Antibody Fv designs against a Salinicoccus MarR family regulator

The target was a DNA-binding MarR family transcriptional regulator from Salinicoccus: MDNSNLDDRLCFNLYNIQRRVNRFYSDHVLHDTDLTYTQYLVLTLLWQHEKLNLKSVAELLQLDNATVSPLVKRIESAGYVKREKDIYDQRHVYITATEAGKELEEKIGRRHTLFIDNLSLEADEIQGLLDTLKQIDSNLNKLKTTQH

The starting binder was an Fv with these heavy and light chains: VH: QVQLVQSGAEVKKPGSSVKVSCKASGGTISDLRNSWVRQAPGQGLEWMGWIRAIRGSTNYAQKFQGRVIITADESSNTAYMELNSLKSEDTAVYYCAKAVNVYVDFEGKYDLVPSEIWGQGTMVTVSS VL: DIVLTQTPLSLPVSLGDQASISCRSSQSLVDSSGNTYLHWYLQKPGQSPKLLIYKVSIRLSGVPDRFSGSGSGTDFTLKISRVEAEDLGVYFCSQRGKGGRSTFGAGTKLELK

Structure prediction before any mutation:
């Protein structure tokens, strides 16, 4: 197999698919909101978990705190989440959905199924793809360089 | 919701052919597998084959290889099963079925589970 | 080809009875990922088959919890804890193998005594 053709390279295909997923969410899931895809992912975590601290959000999204902190701040400014200090230890800050954030879940929380519904893939094929992507992700994490 | 409506019953002579149609509404016929299964009177189900038109692929049970042709017409949203060289033992109800994905709601998480929608069946009688 | 053998072929019951239907495969249905694609269908009189149980034990939406599937490898069972009139009909096990090729058991007719 000749991997010199860009269209046949796994890396290029993954890059294109990621960009197209972002556009799909913008156009079909988030079109009547002021959210970006990444902001939506943060909200999804808070809909699934009653409350999280910033470190937990970052761990669940596999991002560093410096990336996640501005995302949370923007969603907080939009009124969808709030930060609260722990009554028993005020050095601990947790993030919860506001009433507006919960109303947004009622409005859009199931729209993520539109992505899958438009792929023309059977559930077994989707599961197999997920398994392969997790293996790729695991292998990439093992390749973190020690050469610097 | 996807629904499948099949063509009406047919009476055929041995050696002839039959072509059963399966029209989808509320969804597309060609995006996932469209399968064909028959049931002779008083007997069980027998898988004949499937088409995955979006991928340009078919798969036929060995018993029917060379006699069955499964096609799909995207413009009419209709699948067809043609069975040639009919014999009296081909007398059966012929079903089309379409693969669909369903979500099982699970405390704010959705599991994706394969399922199917079946047509009403088409009786084909082969007699001299 | 994989052969599925159902027993019994006819199961007369009274309403409220427990019913148990067996399906035996000619070879193991466990794939390399540990999945077992063994399914159960109900065909009521005059109707097309409907999928009840997916992958041995997963009930589809709207299937009552009195239905339970179990088994592994080559031996599988569908149980109905308390048979109701709407449960009467023919039950088929099926499997989907390599290349999406399917086979069905011969069926078990659940009927009133």

Numbering is sequential along each chain, with binder residues marked heavy or light. None of these designs was made or assayed; all structures and binding effects are predictions.

The site was an acidic stretch of the target, the Ser120 to Glu122 loop and its flanking helices. Heavy Arg33, Arg52 and Arg55 and light Arg96 formed salt bridges to the cluster of target Glu122, Asp124 and Glu125, while CDR-H3 reached along the target from Ala123 back to Arg110.

The first design changed heavy arginine 52 to phenylalanine and heavy alanine 99 to tryptophan, and was predicted to be a far weaker binder than the start. Heavy Arg52, in CDR-H2, had paired with target Glu122 and Glu125 and hydrogen-bonded to the Ser120 backbone, while heavy Ala99, in CDR-H3, had grazed target Glu122. The variant could not be placed reliably. Lost charge or added bulk could have been responsible.

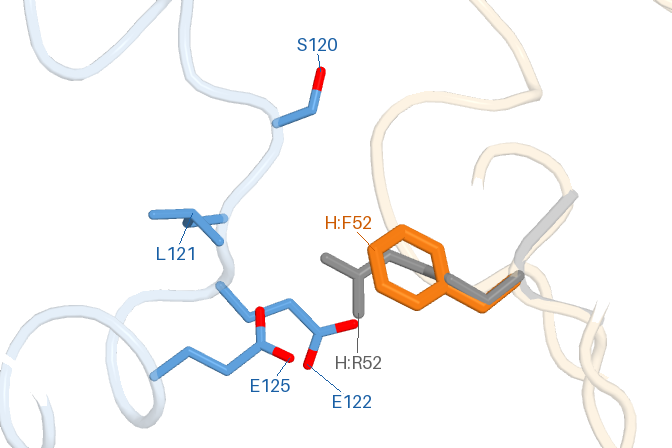
Heavy arginine 52 (gray) to phenylalanine (orange), overlaid on the earlier pose, with target Ser120, Leu121, Glu122 and Glu125 in blue. In every panel, a dashed line is a polar contact in that particular model; only those that persist from model to model count as bonds in the text.

With heavy leucine 32 changed to tyrosine, the Fv was computed to bind less favorably than the start. This CDR-H1 leucine had rested against target Ser120, Leu121 and Glu122. A larger ring may fit that loop poorly, but no dependable pose emerged to show it.

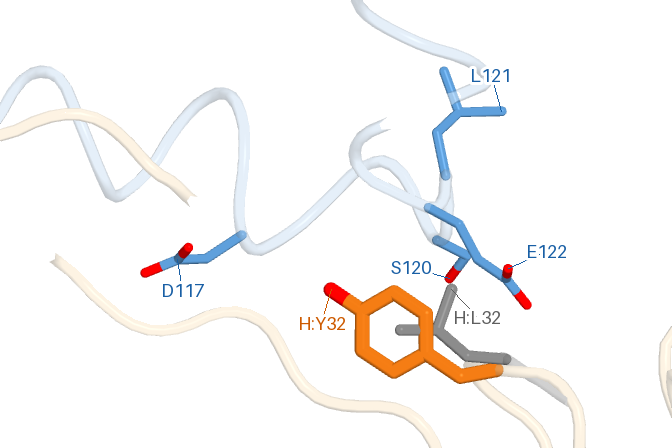
Heavy leucine 32 to tyrosine, overlaid on the earlier pose, with target Asp117, Ser120, Leu121 and Glu122.

Carrying light lysine 98 to glycine, the binder was expected to attach about as firmly as the start, which was retained. Neither residue made a lasting contact from this CDR-L3 position. Elsewhere, CDR-H3 lost polar links to target Arg110 and packing against Ile116, at no apparent net cost.

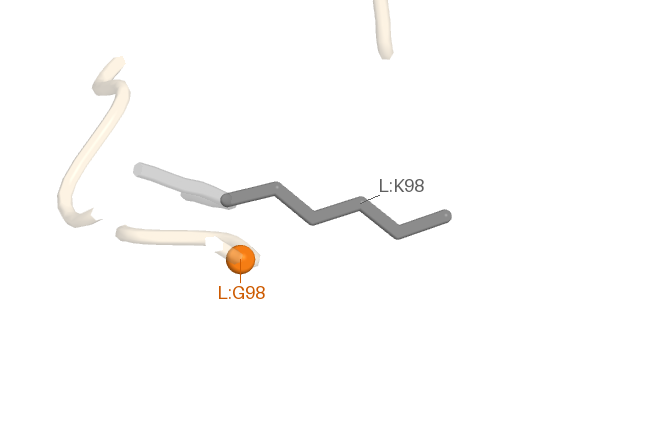
Light lysine 98 to glycine, with no target residue near enough to draw.

According to the prediction, changing heavy arginine 55 to histidine and heavy aspartate 105 to glutamine made the starting binder far worse at holding the target. Both original residues had formed salt bridges, the CDR-H2 arginine with target Glu125 and the CDR-H3 aspartate with target Arg110. Largely neutral replacements would forfeit those attractions, although the pose was uncertain and neither change was isolated.

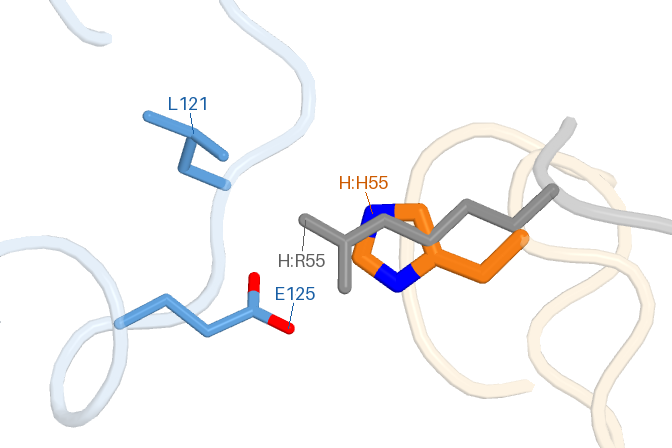
Heavy arginine 55 to histidine, with target Leu121 and Glu125.

The design combining heavy glycine 56 to aspartate, light glycine 97 to arginine and light lysine 98 to isoleucine was a stronger predicted binder than the start. Of the new residues, only light Ile98 engaged the target steadily, lying against Asp124 and Glu125. Light Tyr54 replaced light Tyr37 against target Asp124, and light Arg96 lost its bridge to target Glu122. The new packing may have helped, as might an arginine near an acidic surface. All three changes were carried forward.

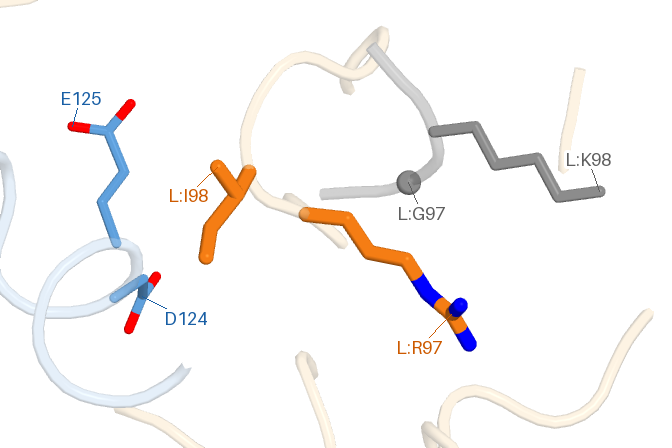
Light lysine 98 to isoleucine and glycine 97 to arginine, with the old binder overlaid on the new pose beside target Asp124 and Glu125.

With heavy proline 114 changed to threonine, the modelled Fv bound more favorably than the best design so far. The CDR-H3 proline had simply leaned on target Ala123. Threonine hydrogen-bonded to that residue's backbone and lay against target Glu122, taking over both roles from heavy Asn101, and light Tyr37 returned to target Asp124. Unlike proline, threonine can donate hydrogen bonds, which plausibly suited the exposed backbone. The change was kept.

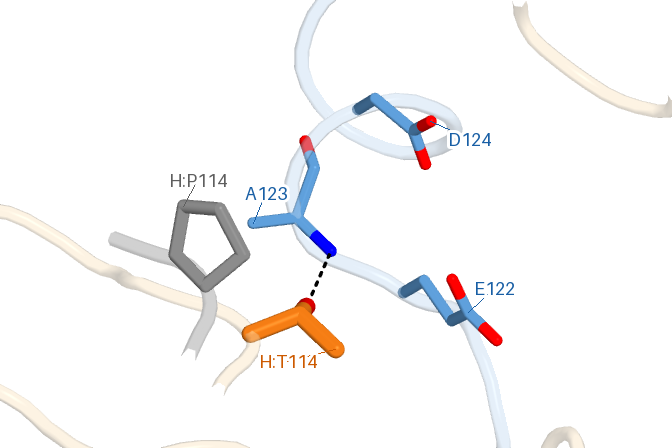
Heavy proline 114 to threonine, with target Glu122, Ala123 and Asp124.

Carrying light serine 33 to glycine and light isoleucine 98 to glycine, the binder was predicted to attach more firmly than the best design so far. Light position 33, in CDR-L1, gave up a hydrogen bond to target Asp131, while light Gly98 exchanged packing for a backbone hydrogen bond to target Asp124. Heavy Tyr103 also gained hydrogen bonds to target Asp117 and the Thr113 backbone. Light Gly98 had made no difference in the starting Fv, so any benefit from it probably depended on the other changes. Both glycines were kept.

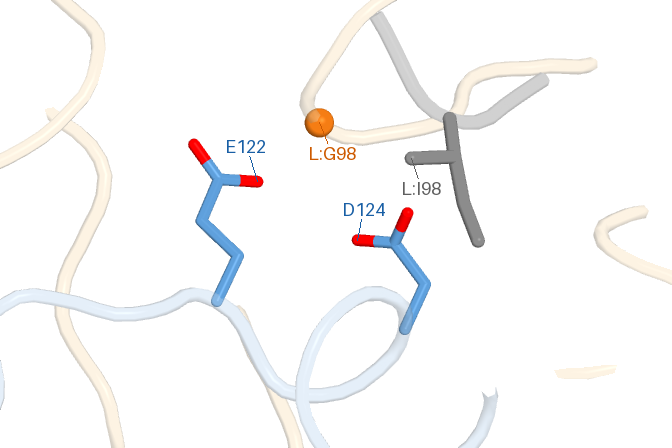
Light isoleucine 98 to glycine, with the old binder overlaid on the new pose beside target Glu122 and Asp124.

Changing heavy arginine 33 to histidine left the binder, by prediction, no better or worse at holding the target. The CDR-H1 arginine's salt bridge to target Glu122 gave way to side-chain and backbone hydrogen bonds with the same glutamate, and packing persisted. The exchange appeared roughly even, and arginine stayed.

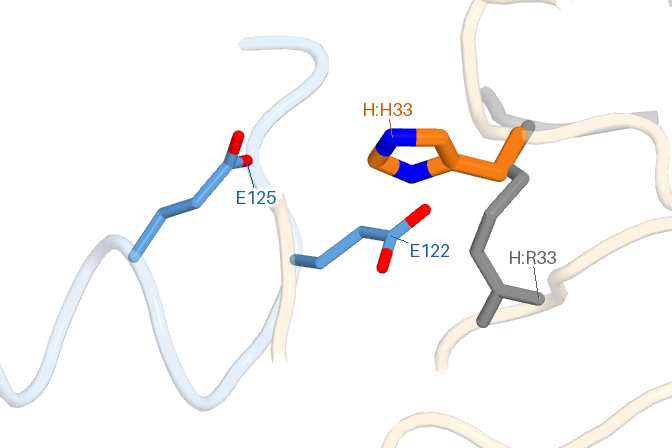
Heavy arginine 33 to histidine, with target Glu122 and Glu125.

The light tyrosine 37 to glutamate design was computed to be a weaker binder than the best design so far. A CDR-L1 ring resting on target Asp124 became a carboxylate beside a carboxylate, and heavy Tyr103 lost its hydrogen bonds. Repulsion and those losses probably outweighed the bridges that heavy Arg52 and light Arg96 regained with target Glu122.

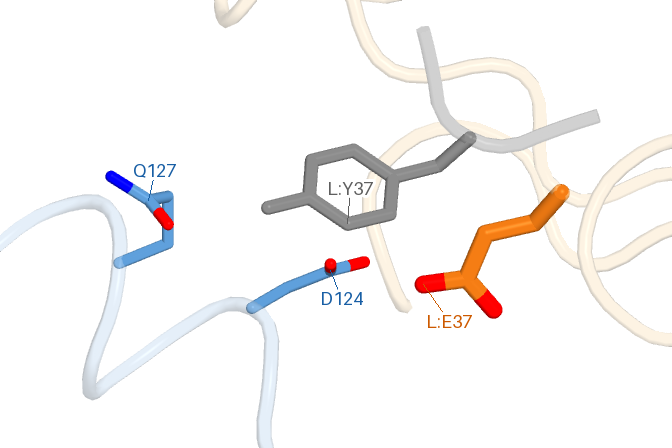
Light tyrosine 37 to glutamate, with target Asp124 and Gln127.

The next design changed heavy aspartate 31 to glutamate, heavy threonine 114 to tyrosine and light glycine 99 to lysine, and was predicted to bind less favorably than the best design so far. Heavy Glu31, in CDR-H1, gained a hydrogen bond to target Ser120, and light Lys99, in CDR-L3, found no steady partner. Heavy Tyr114 only skimmed the target, without threonine's bond to the Ala123 backbone. That loss is a plausible cause, though it was not examined alone.

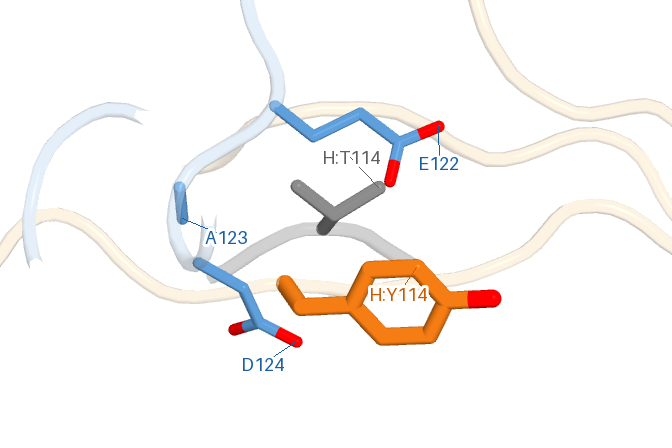
Heavy threonine 114 to tyrosine, with target Glu122, Ala123 and Asp124.

With light glycine 33 to asparagine and light glycine 98 to tyrosine, the binder was expected to attach less firmly than the best design so far. Light Asn33 hydrogen-bonded to target Asp131, but light Asn35 stopped doing so. Light Tyr98 lay against target Asp124 and Glu125 without glycine's backbone bond, suggesting that packing was a poor substitute here.

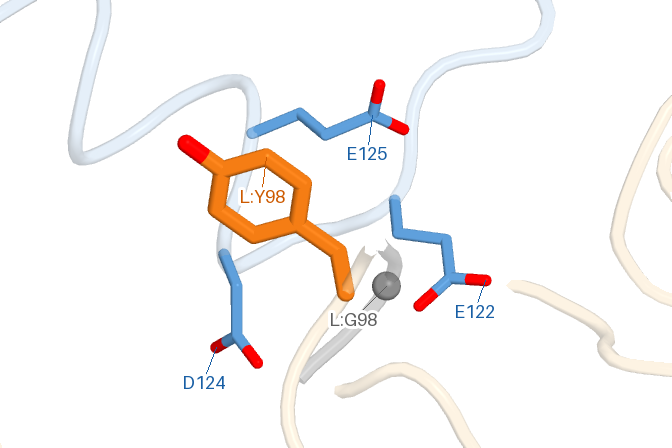
Light glycine 98 to tyrosine, with target Glu122, Asp124 and Glu125.

In the prediction, heavy arginine 52 to lysine together with light lysine 55 to leucine made the best design so far worse at holding the target. Heavy Lys52 kept the salt bridge to target Glu125 but lost the hydrogen bond to the Ser120 backbone. Light Leu55, in CDR-L2, lost a marginal contact with target Gln127. Arginine's branched head may serve both partners better than lysine can, although removing a positive charge from the light chain could also have mattered.

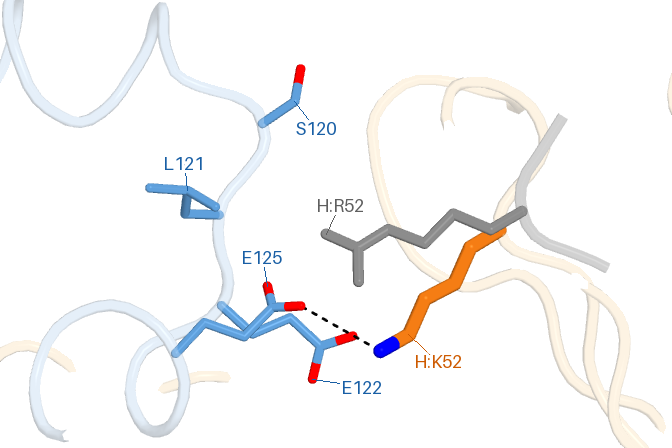
Heavy arginine 52 to lysine, with target Ser120, Leu121, Glu122 and Glu125.

The light glycine 98 to alanine design was about level with the best design so far in predicted binding. Alanine preserved the backbone hydrogen bond to target Asp124 and added contact with Glu122 and Glu125. A methyl group apparently fitted without adding much, and glycine stayed.

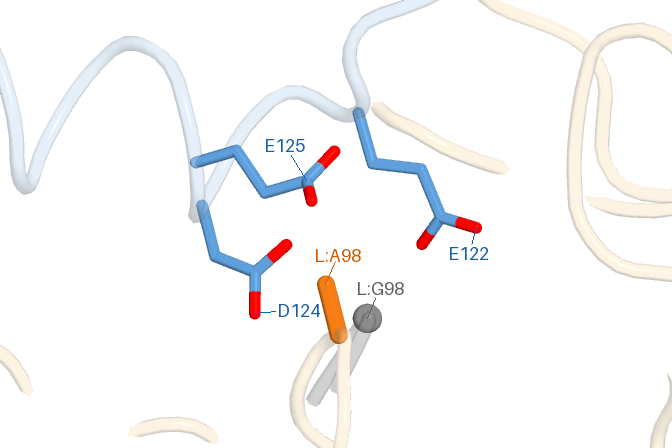
Light glycine 98 to alanine, with target Glu122, Asp124 and Glu125.

With heavy leucine 112 to tryptophan and light arginine 97 to tyrosine, the Fv was computed to bind far less favorably than the best design so far. The CDR-H3 tryptophan kept leucine's contacts with target Ile116 and Ala123 and also reached Ile126. Light Tyr97 lost arginine's glancing contact with target Asp124, and neighboring light Gly98 lost its backbone bond to that aspartate. Lost charge and a disturbed CDR-L3 may have contributed, but the contacts do not fully explain so large a drop.

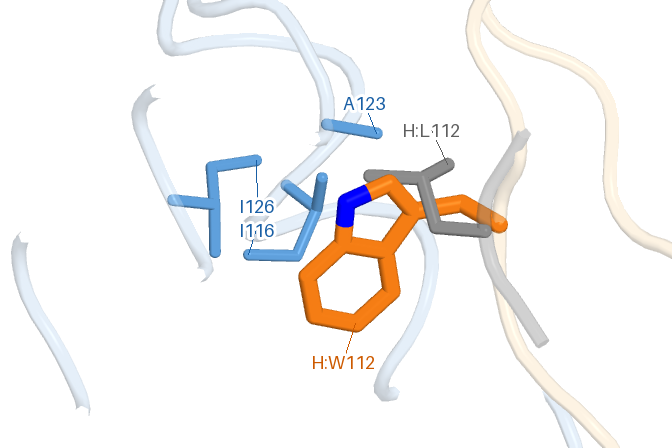
Heavy leucine 112 to tryptophan, with target Ile116, Ala123 and Ile126.

Carrying heavy aspartate 31 to asparagine, heavy tyrosine 103 to glutamine and light tyrosine 37 to tryptophan, the binder was predicted to attach less firmly than the best design so far. Heavy Asn31 gained a backbone hydrogen bond to target Ser120, and light Trp37 covered target Asp124 and Gln127. Heavy Gln103, in CDR-H3, still touched target Thr113 but lacked tyrosine's bonds to that residue's backbone and to Asp117, which may have outweighed the gains.

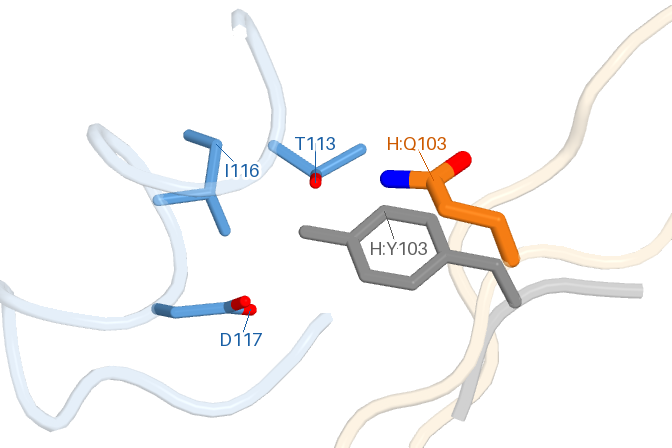
Heavy tyrosine 103 to glutamine, with target Thr113, Ile116 and Asp117.

The best design overall was the seventh: VH: QVQLVQSGAEVKKPGSSVKVSCKASGGTISDLRNSWVRQAPGQGLEWMGWIRAIRDSTNYAQKFQGRVIITADESSNTAYMELNSLKSEDTAVYYCAKAVNVYVDFEGKYDLVTSEIWGQGTMVTVSS VL: DIVLTQTPLSLPVSLGDQASISCRSSQSLVDSGGNTYLHWYLQKPGQSPKLLIYKVSIRLSGVPDRFSGSGSGTDFTLKISRVEAEDLGVYFCSQRRGGGRSTFGAGTKLELK

It differed from the start by heavy Asp56 and Thr114 and light Gly33, Arg97 and Gly98. Its predicted binding was far better than the start's, with moderate confidence in the modelled interface.

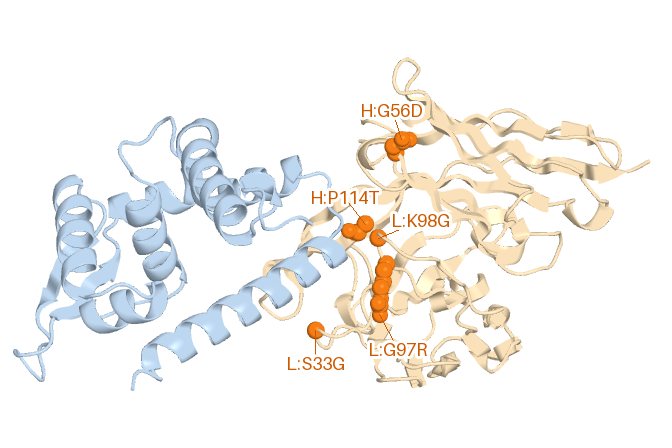
The final complex, with the target pale blue, the binder pale orange and side chains that differ from the start as orange spheres.

The predictions favor a binder that meets this target's carboxylates with positive charge or hydrogen bond donors while also bonding to its backbone. That means arginines at heavy 52 and 55 for target Glu125, arginine or histidine at heavy 33 for target Glu122, threonine at heavy 114 for the target's Ala123 backbone, and tyrosine at heavy 103 for target Thr113 and Asp117. Leucines at heavy 32 and 112 supply packing. Target Asp124 is best met by tyrosine at light 37 and the backbone of glycine or alanine at light 98. Several of these preferences rest on combined changes and remain tentative. The predictions argue against an acid beside target Asp124, against removing the arginines facing target Glu125, and against putting large rings in place of the smaller residues around the target's central loop.